Scientist: The surface our binder covers is a patch of strands and loops on the large ribosomal subunit protein bL21 from Bacillus cereus, where hydrophobic side chains lie among lysines and other polar residues. The binder has 76 residues, forming two helices joined by a loop.

The target sequence: MYAIIETGGKQIKVEAGQAIYIEKLDVEAGETVTFDKVLFVGGENVKVGSPVVEGATVTAKVEKQGRAKKIIVFKYKAKKNNRKKQGHRQPYTKLVVEAINA

The starting binder: GPLSIAELRRRIRHLYRFQENFRKTDREMIRETAKSGDEEGEEFLVVQLKQNKELIEEISVVIMRLKRELAEALRQ

Folding the sequences together gives this model.
């Protein structure tokens, strides 16, 4: 089972146990984050959002805050600012997906 | 309950948009990786393209199921 969530204006495929890297959230390591903008749930029992899957959530545990090159941080980037900040590392939050509640 | 014809069409359009967004992201990542020449970026690109292809294929299966439901609804 997997989900597509929306966070920071981006669409991200997630699975339980997966490490994900998103634009920085103001959270502490060890904290649990709940994503309630679930757009799609895939697998045996498919659910399609209109625009969100009502009552569906994804929970994830914050592993760390860090900085990386933009390419590594997001699968689905906004078009602008891809090359404008030479030497600038993109702040990110690393999470491990705990559950897809759908 | 069963989805209306309008809802089925809306969900099919929505799923096509999901696929196109992932294809657009693929094209953007290919372009940016080609400009940088970064070896780590190239390895990331290969993994991301494979994951996005698999996702697009999974969404295609769902689209086909919804199209079959739509065709059945139109016959009634």
């Amino acid at each position: 089972m997997y989900a597509i969530i929306e966070t920071g204006g981006k669409q991200i495929k997630v699975e339980a146990g997966q490490a994900i890297y998103i634009e920085k959230l103001d959270v502490e390591a060890g904290e649990t984050v709940t994503f309630d903008k679930v757009l799609f749930v895939g697998g045996e029992n498919v659910k399609v959002g209109s625009p969100v899957v009502e009552g569906a959530t994804v929970t994830a545990k914050v592993e760390k805050q860090g900085r990386a090159k933009k390419i590594i941080v997001f699968k689905y980037k906004a078009k602008k600012n891809n090359r404008k900040k030479q030497g600038h590392r993109q702040p990110y939050t690393k999470l491990v997906v705990e559950a897809i509640n759908a | 309950g069963p989805l209306s014809i309008a809802e089925l069409r809306r969900r099919i359009r929505h799923l096509y948009r999901f696929q196109e967004n992932f294809r657009k992201t693929d094209r953007e990542m290919i372009r940016e990786t080609a400009k940088s020449g970064d070896e780590e970026g190239e390895e990331f690109l290969v993994v991301q393209l494979k994951q996005n292809k698999e996702l697009i294929e999974e969404i295609s299966v769902v689209i086909m199921r919804l199209k079959r439901e739509l065709a059945e609804a139109l016959r009634q």

Colleague: The structures and binding effects here are all computed predictions, plausible estimates that have not been measured. Each trial is compared with the best design so far, called the reference.

Scientist: What does E58->W do in the binder's second helix?

Colleague: It makes a poorer predicted binder, so glutamate stays. E58 lies against target Y2 and hydrogen-bonds to it, whereas the tryptophan variant cannot be placed reliably. Losing that bond or adding bulk could be responsible.

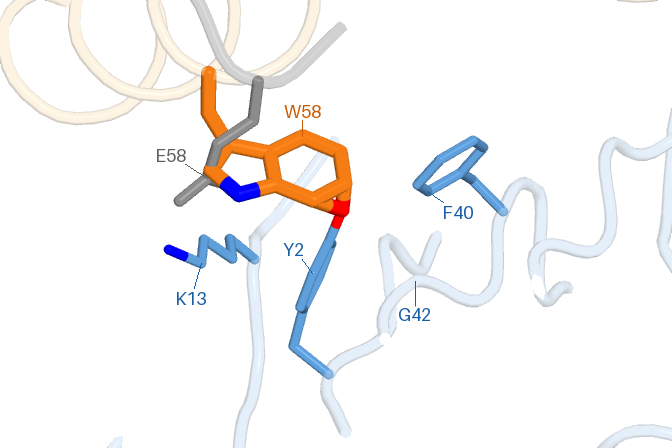
E58->W near target Y2, K13 and F40, with the old side chain gray, the new one orange and target residues blue. Here and below, any dashes link polar atoms that lie close in one sampled model; some don't hold up in repeat predictions, and the text doesn't count them.

Scientist: And Q51->R, on the same helix?

Colleague: That is a better predicted binder and becomes the reference. Glutamine has no stable partner, and arginine only grazes target K13 and Q18, while binder F18 loses contact with target Q11. These contacts don't explain the gain.

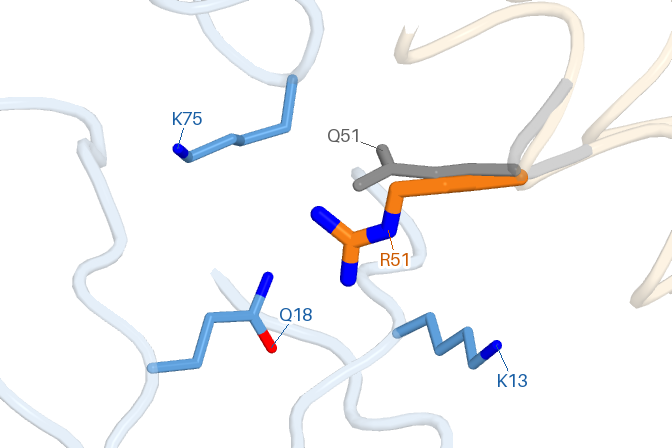
Q51->R with target K13, Q18 and K75.

Scientist: What about R11->G/D38->E, in the first helix and the loop?

Colleague: The pair gives a poorer predicted binder and is dropped. Binder R11 rests on target V48, which glycine hardly reaches, while either acid at 38 forms a salt bridge to target K69. The binder shifts, its R10 hydrogen-bonding to target S50 and its F18 meeting target I4. Glycine is the likelier culprit, since it removes packing and tends to destabilize helices, but neither mutation is tested alone.

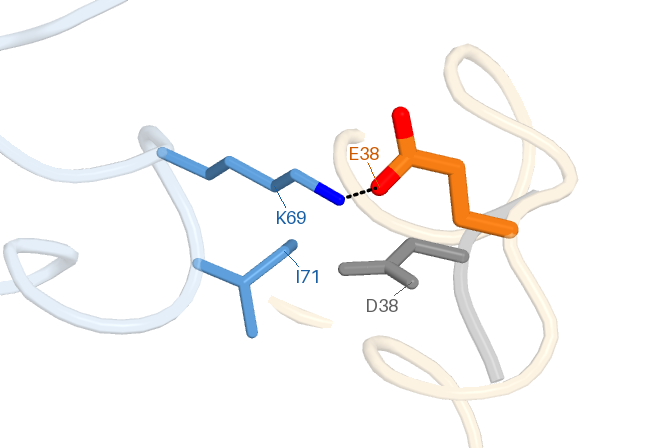
D38->E with target K69 and I71.

Scientist: How does L15->M fare in the first helix?

Colleague: It is a poorer predicted binder, so leucine remains. Both side chains sit against target F40 and V48. Elsewhere, binder R10 gains packing with target S50, and binder E58 loses it with target Y2. Branched leucine may fit this hydrophobic patch better than flexible methionine.

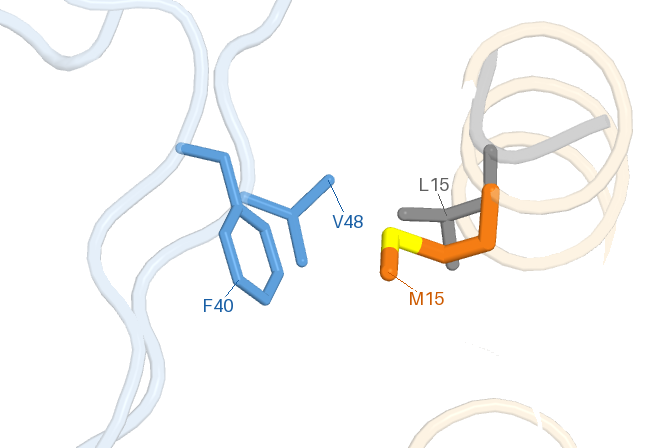
L15->M with target F40 and V48.

Scientist: One turn along, what comes of F18->I?

Colleague: A far better predicted binder, which is the new reference. Phenylalanine contacts target L39 and F40; isoleucine keeps L39 and makes a backbone hydrogen bond to target Q11. The binder resettles, bringing its F44 against target K75 and its V62 against target F40. It gives up the hydrogen bond from its H14 to target G49, the salt bridge from its D38 to target K69, and the packing of its E58 on target Y2. Removing the ring perhaps lets the helices seat better overall.

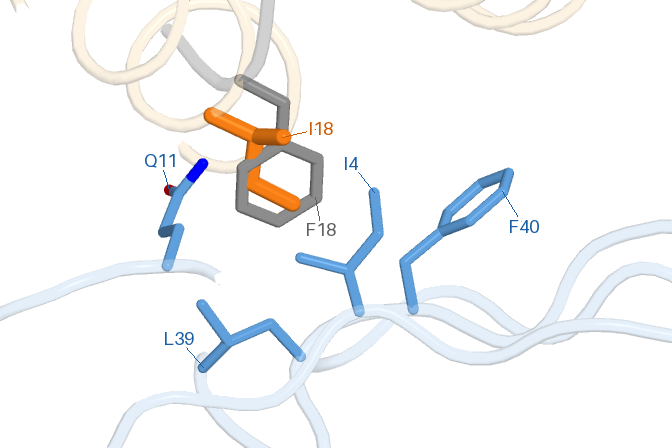
F18->I with target I4, Q11, L39 and F40.

Scientist: And F22->M, another turn along?

Colleague: This variant is a poorer predicted binder, and F22 is kept. The ring covers target I4 and Q11, whereas methionine only brushes Q11. This spot seems to need the broader hydrophobic face.

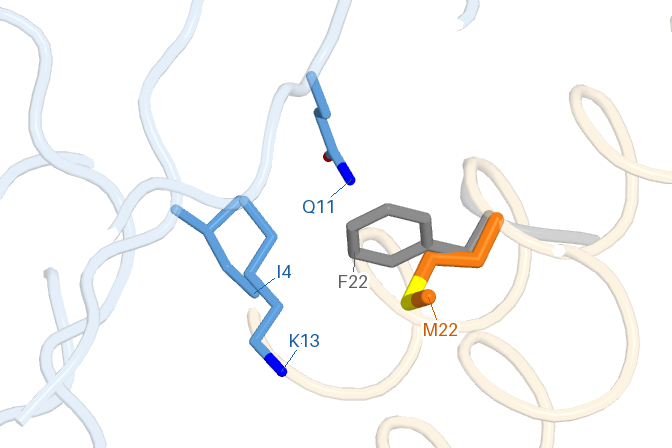
F22->M with target I4, Q11 and K13.

Scientist: What happens with G41->Y, early in the second helix?

Colleague: The result is a poorer predicted binder, so glycine stays. Where glycine has no lasting contact, tyrosine reaches target Y21 and Y92 in a shifted pose. Binder D38 and E40 gain hydrogen bonds to target Y92 and Y21, respectively, but binder M29 and F44 leave target F74, and F44 also leaves target K75. The new contacts apparently don't repay the displacement.

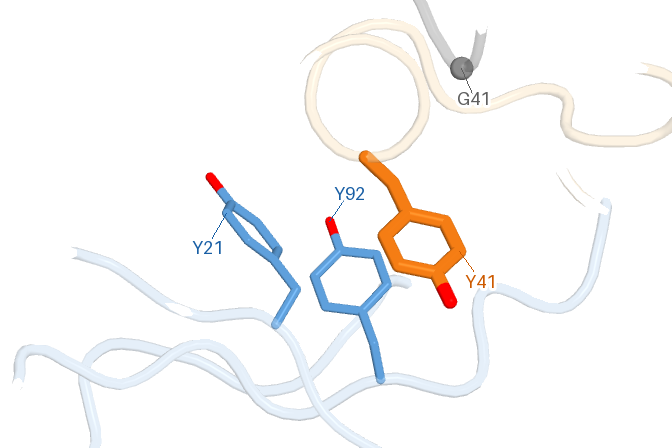
G41->Y with target Y21 and Y92, the old binder overlaid on the new pose.

Scientist: How about T25->Q/R51->E, one mutation in each helix?

Colleague: Together they make a better predicted binder, and both enter the reference. Threonine contacts target F74; as the pose adjusts, glutamine instead lies along target K10 and Q11 and hydrogen-bonds to the Q11 backbone. Binder R51 has no steady partner by now, and glutamate just skims target K13. The longer amide's reach and an acid near a lysine could both help, but the trial cannot separate them.

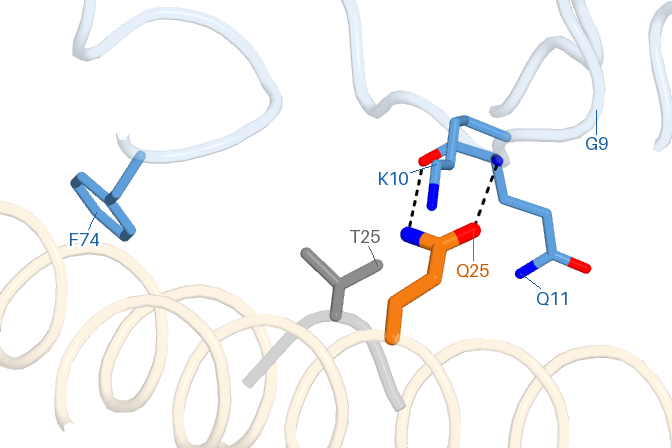
T25->Q with target G9, K10, Q11 and F74.

Scientist: What does Q48->Y do in the second helix?

Colleague: It gives a comparable predicted binder and isn't adopted. Neither side chain holds a contact with the target, so the ring presumably has little to contribute.

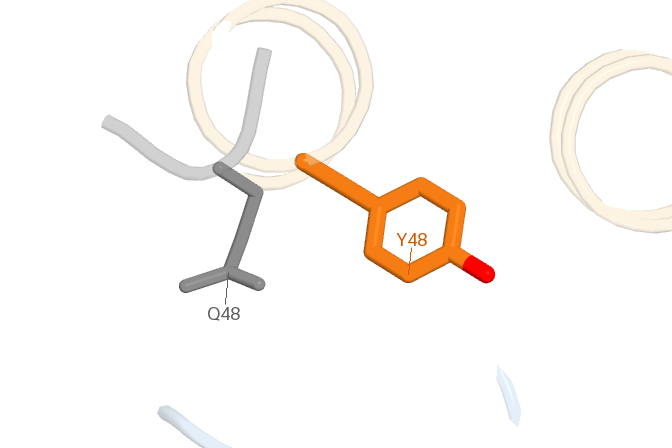
Q48->Y, with no target residue near enough to draw.

Scientist: And R11->Q/E32->A, both in the first helix?

Colleague: Predicted binding is about the same, and the reference stands. The binder's new glutamine rests on target V48 as arginine does, and neither residue at 32 engages the target steadily. That suggests position 11 can do without a positive charge.

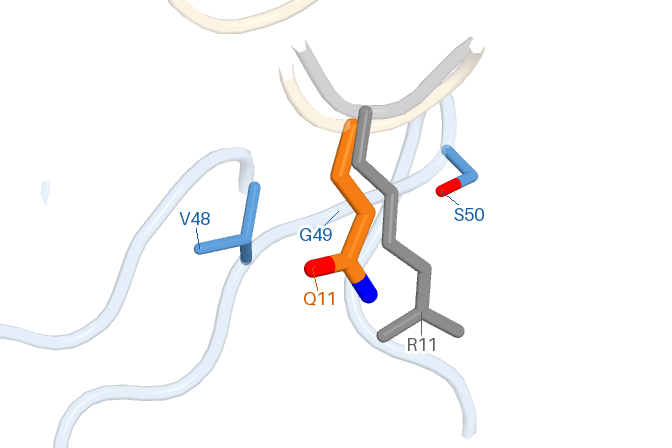
Binder R11->Q with target V48, G49 and S50.

Scientist: Back at position 41, what about G41->D?

Colleague: It is an equivalent predicted binder, so G41 remains. Aspartate adds salt bridges to target K69 and K79 where glycine has no partner, and binder F44 meets target Y76. Salt bridges at a surface often yield little because water competes for the charges, which may apply here.

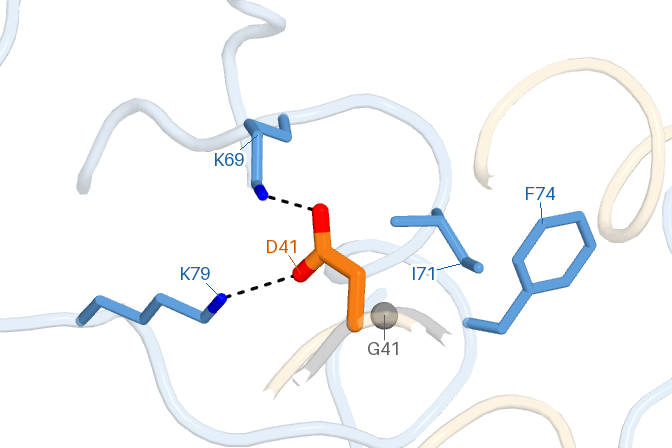
G41->D with target K69, I71, F74 and K79.

Scientist: How does Q25->Y compare?

Colleague: About level as a predicted binder, so glutamine stays. Tyrosine preserves the packing and backbone hydrogen bond with target Q11, but not the contact with target K10. Binder E28 also loses its salt bridge to that lysine, and binder I18 leaves target L39. The shared hold on Q11 may be what counts.

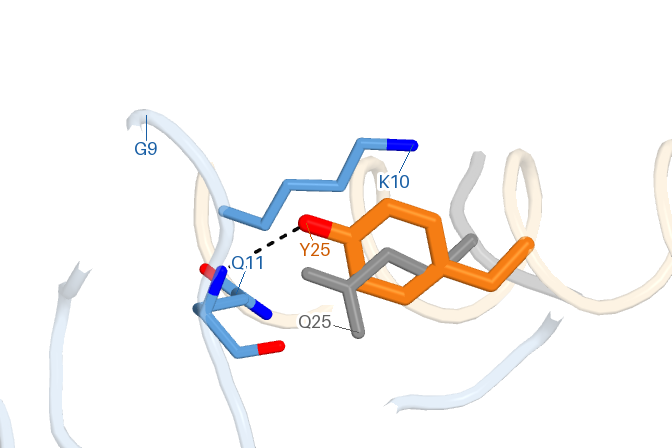
Q25->Y with target G9, K10 and Q11.

Scientist: What of E40->Q, near the start of the second helix?

Colleague: Predicted binding hardly changes, and the reference holds. Glutamate has no consistent partner, and glutamine only grazes target N81 and N82, probably too lightly to matter. Binder E32 also picks up contact with target K70.

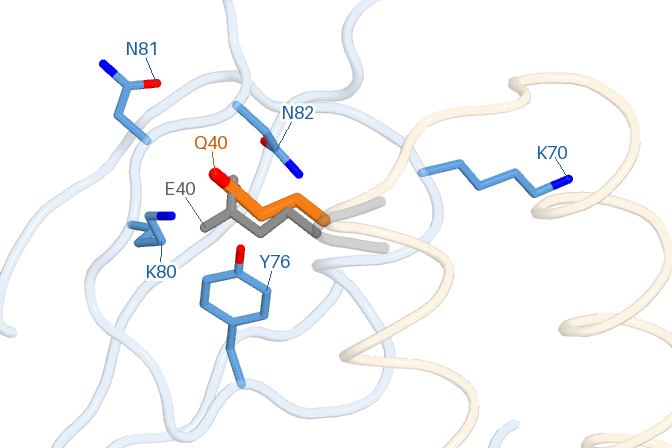
E40->Q with target K70, N81 and N82.

Scientist: And the shorter acid there, E40->D?

Colleague: That is a similar predicted binder and isn't kept. Unlike glutamate, aspartate forms a salt bridge to target K80, but pairing with this lysine seems to bring little net benefit.

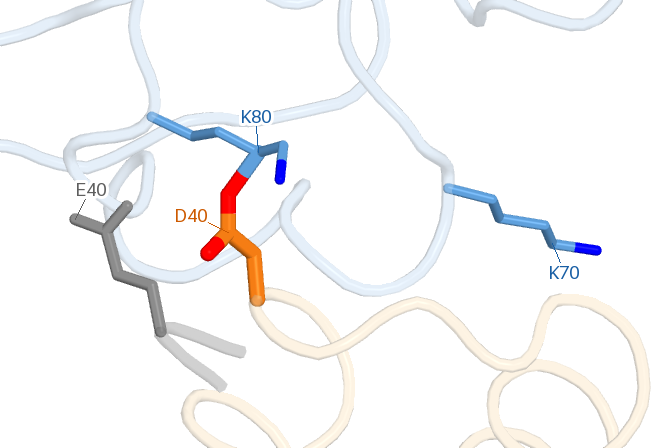
E40->D with target K70 and K80.

Scientist: What follows from E51->Y?

Colleague: Neither a better nor a poorer predicted binder, so E51 stays. The light touch on target K13 disappears and the binder moves, with tyrosine finding no stable contact. A negative charge at 51 therefore looks dispensable.

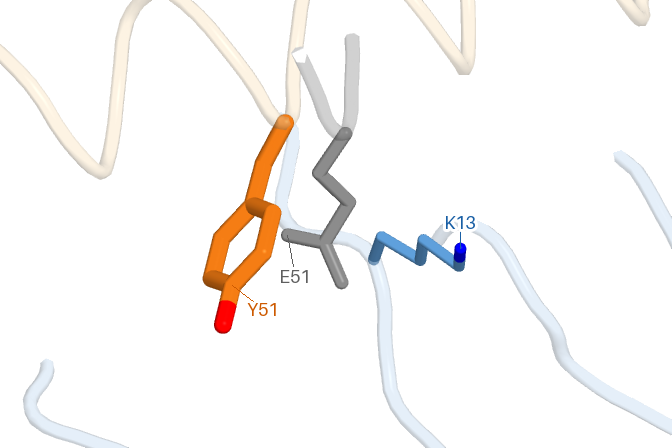
E51->Y with target K13.

Scientist: How does H14->M/F44->D do, across the two helices?

Colleague: It roughly ties with the reference as a predicted binder, and neither mutation is retained. Histidine hydrogen-bonds to the backbone of target L39 and P51 and lies against both, as well as G49. Methionine keeps only the L39 and P51 packing. At binder position 44, a glancing contact with target I71 gives way to packing against target Y76. In the altered pose, binder M29 and E32 meet target I72, and binder Q48 meets target V73. These gains may offset the lost bonds.

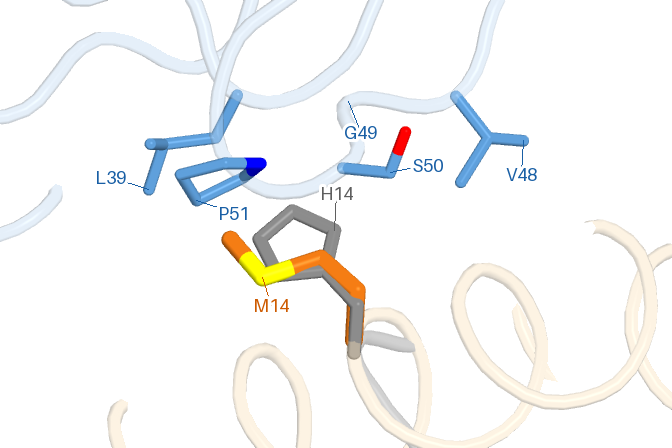
H14->M with target L39, G49 and P51.

Scientist: And T33->V, late in the first helix?

Colleague: It is much the same as a predicted binder, so threonine remains. Neither residue has a steady target partner, which may explain the tolerance, although the pose changes and binder E32 gains a salt bridge to target K70.

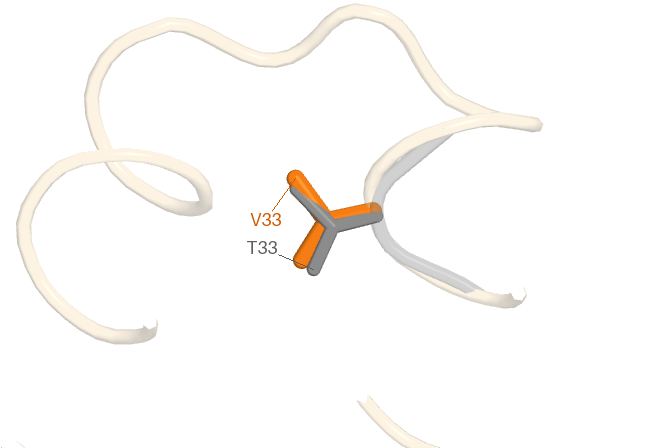
T33->V, the old binder overlaid on the new pose, with no target residue near enough to draw.

Scientist: What does R11->L give?

Colleague: A comparable predicted binder, leaving arginine in place. Leucine sits against target V48, just as arginine and glutamine do. The position appears to want a side chain that reaches this valine, whether charged, polar or hydrophobic.

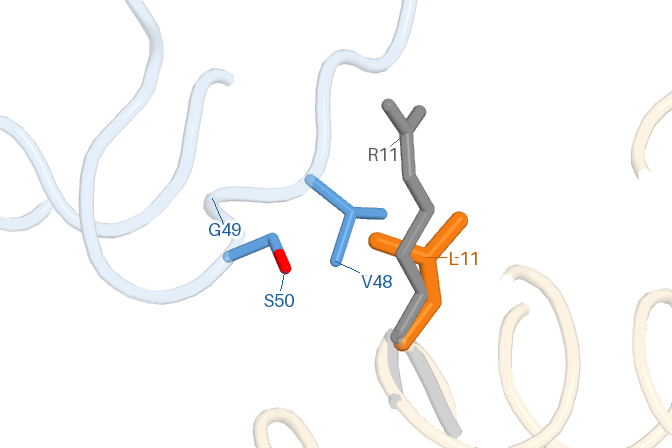
R11->L with target V48, G49 and S50.

Scientist: What about I18->M/T33->I, both in the first helix?

Colleague: Predicted binding is essentially unchanged, so the reference stays. Methionine retains isoleucine's backbone hydrogen bond to target Q11 and contact with L39, and adds packing with target I4, Q11 and F40. Binder I33 reaches target I71, where threonine has no partner. Position 18 may simply prefer an aliphatic chain to phenylalanine's ring, though the paired mutation leaves that uncertain.

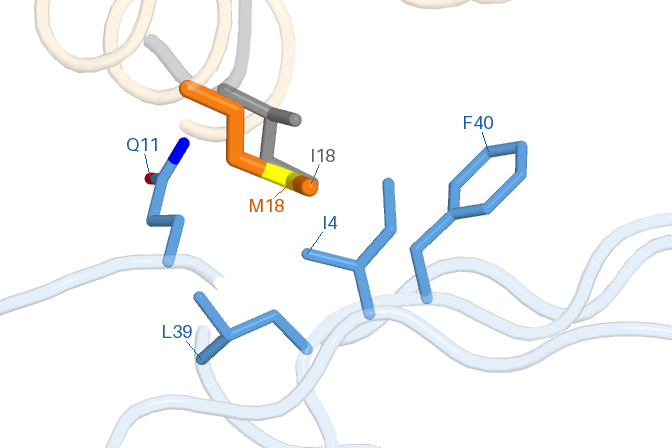
I18->M with target I4, Q11, L39 and F40.

Scientist: Which design comes out best overall?

Colleague: The one carrying F18->I/T25->Q/Q51->E, a far better predicted binder than the start, with a confidently modelled interface.

Its sequence: GPLSIAELRRRIRHLYRIQENFRKQDREMIRETAKSGDEEGEEFLVVQLKENKELIEEISVVIMRLKRELAEALRQ

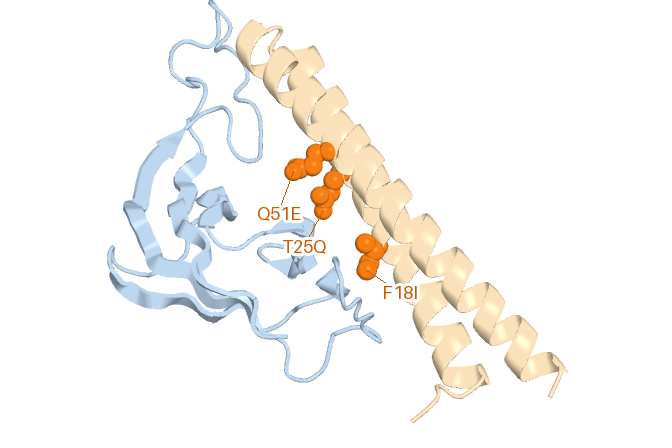
The final complex, with the target pale blue, the binder pale orange and side chains that differ from the start as orange spheres.

Scientist: So what does this target want from a binder?

Colleague: The predictions favor hydrophobic cover over its strands and the adjoining loop. On the binder, that means leucine at 15 against target F40 and V48, an aliphatic residue such as isoleucine at 18 against target L39, phenylalanine at 22 over target I4 and Q11, and enough side chain at 11 to reach target V48. Binder L55, on target Y2, I4 and K13, and binder V62, on target F40 and V46, complete the patch, though neither is varied.

Polar contacts surround it. Binder E58 hydrogen-bonds to target Y2, and glutamine or tyrosine at 25 bonds to the backbone of target Q11. Binder N21 also bonds to Q11, binder E28 and D38 pair with target K10 and K69, respectively, and binder H14 holds the target backbone at L39 and P51, although it may be replaceable.

The predictions disfavor methionine at binder positions 15 and 22, tryptophan at 58, tyrosine at 41 and probably glycine at 11. Extra salt bridges from 40 or 41 bring no predicted gain, so a good fit on the central patch appears to matter more than added contacts at its edge.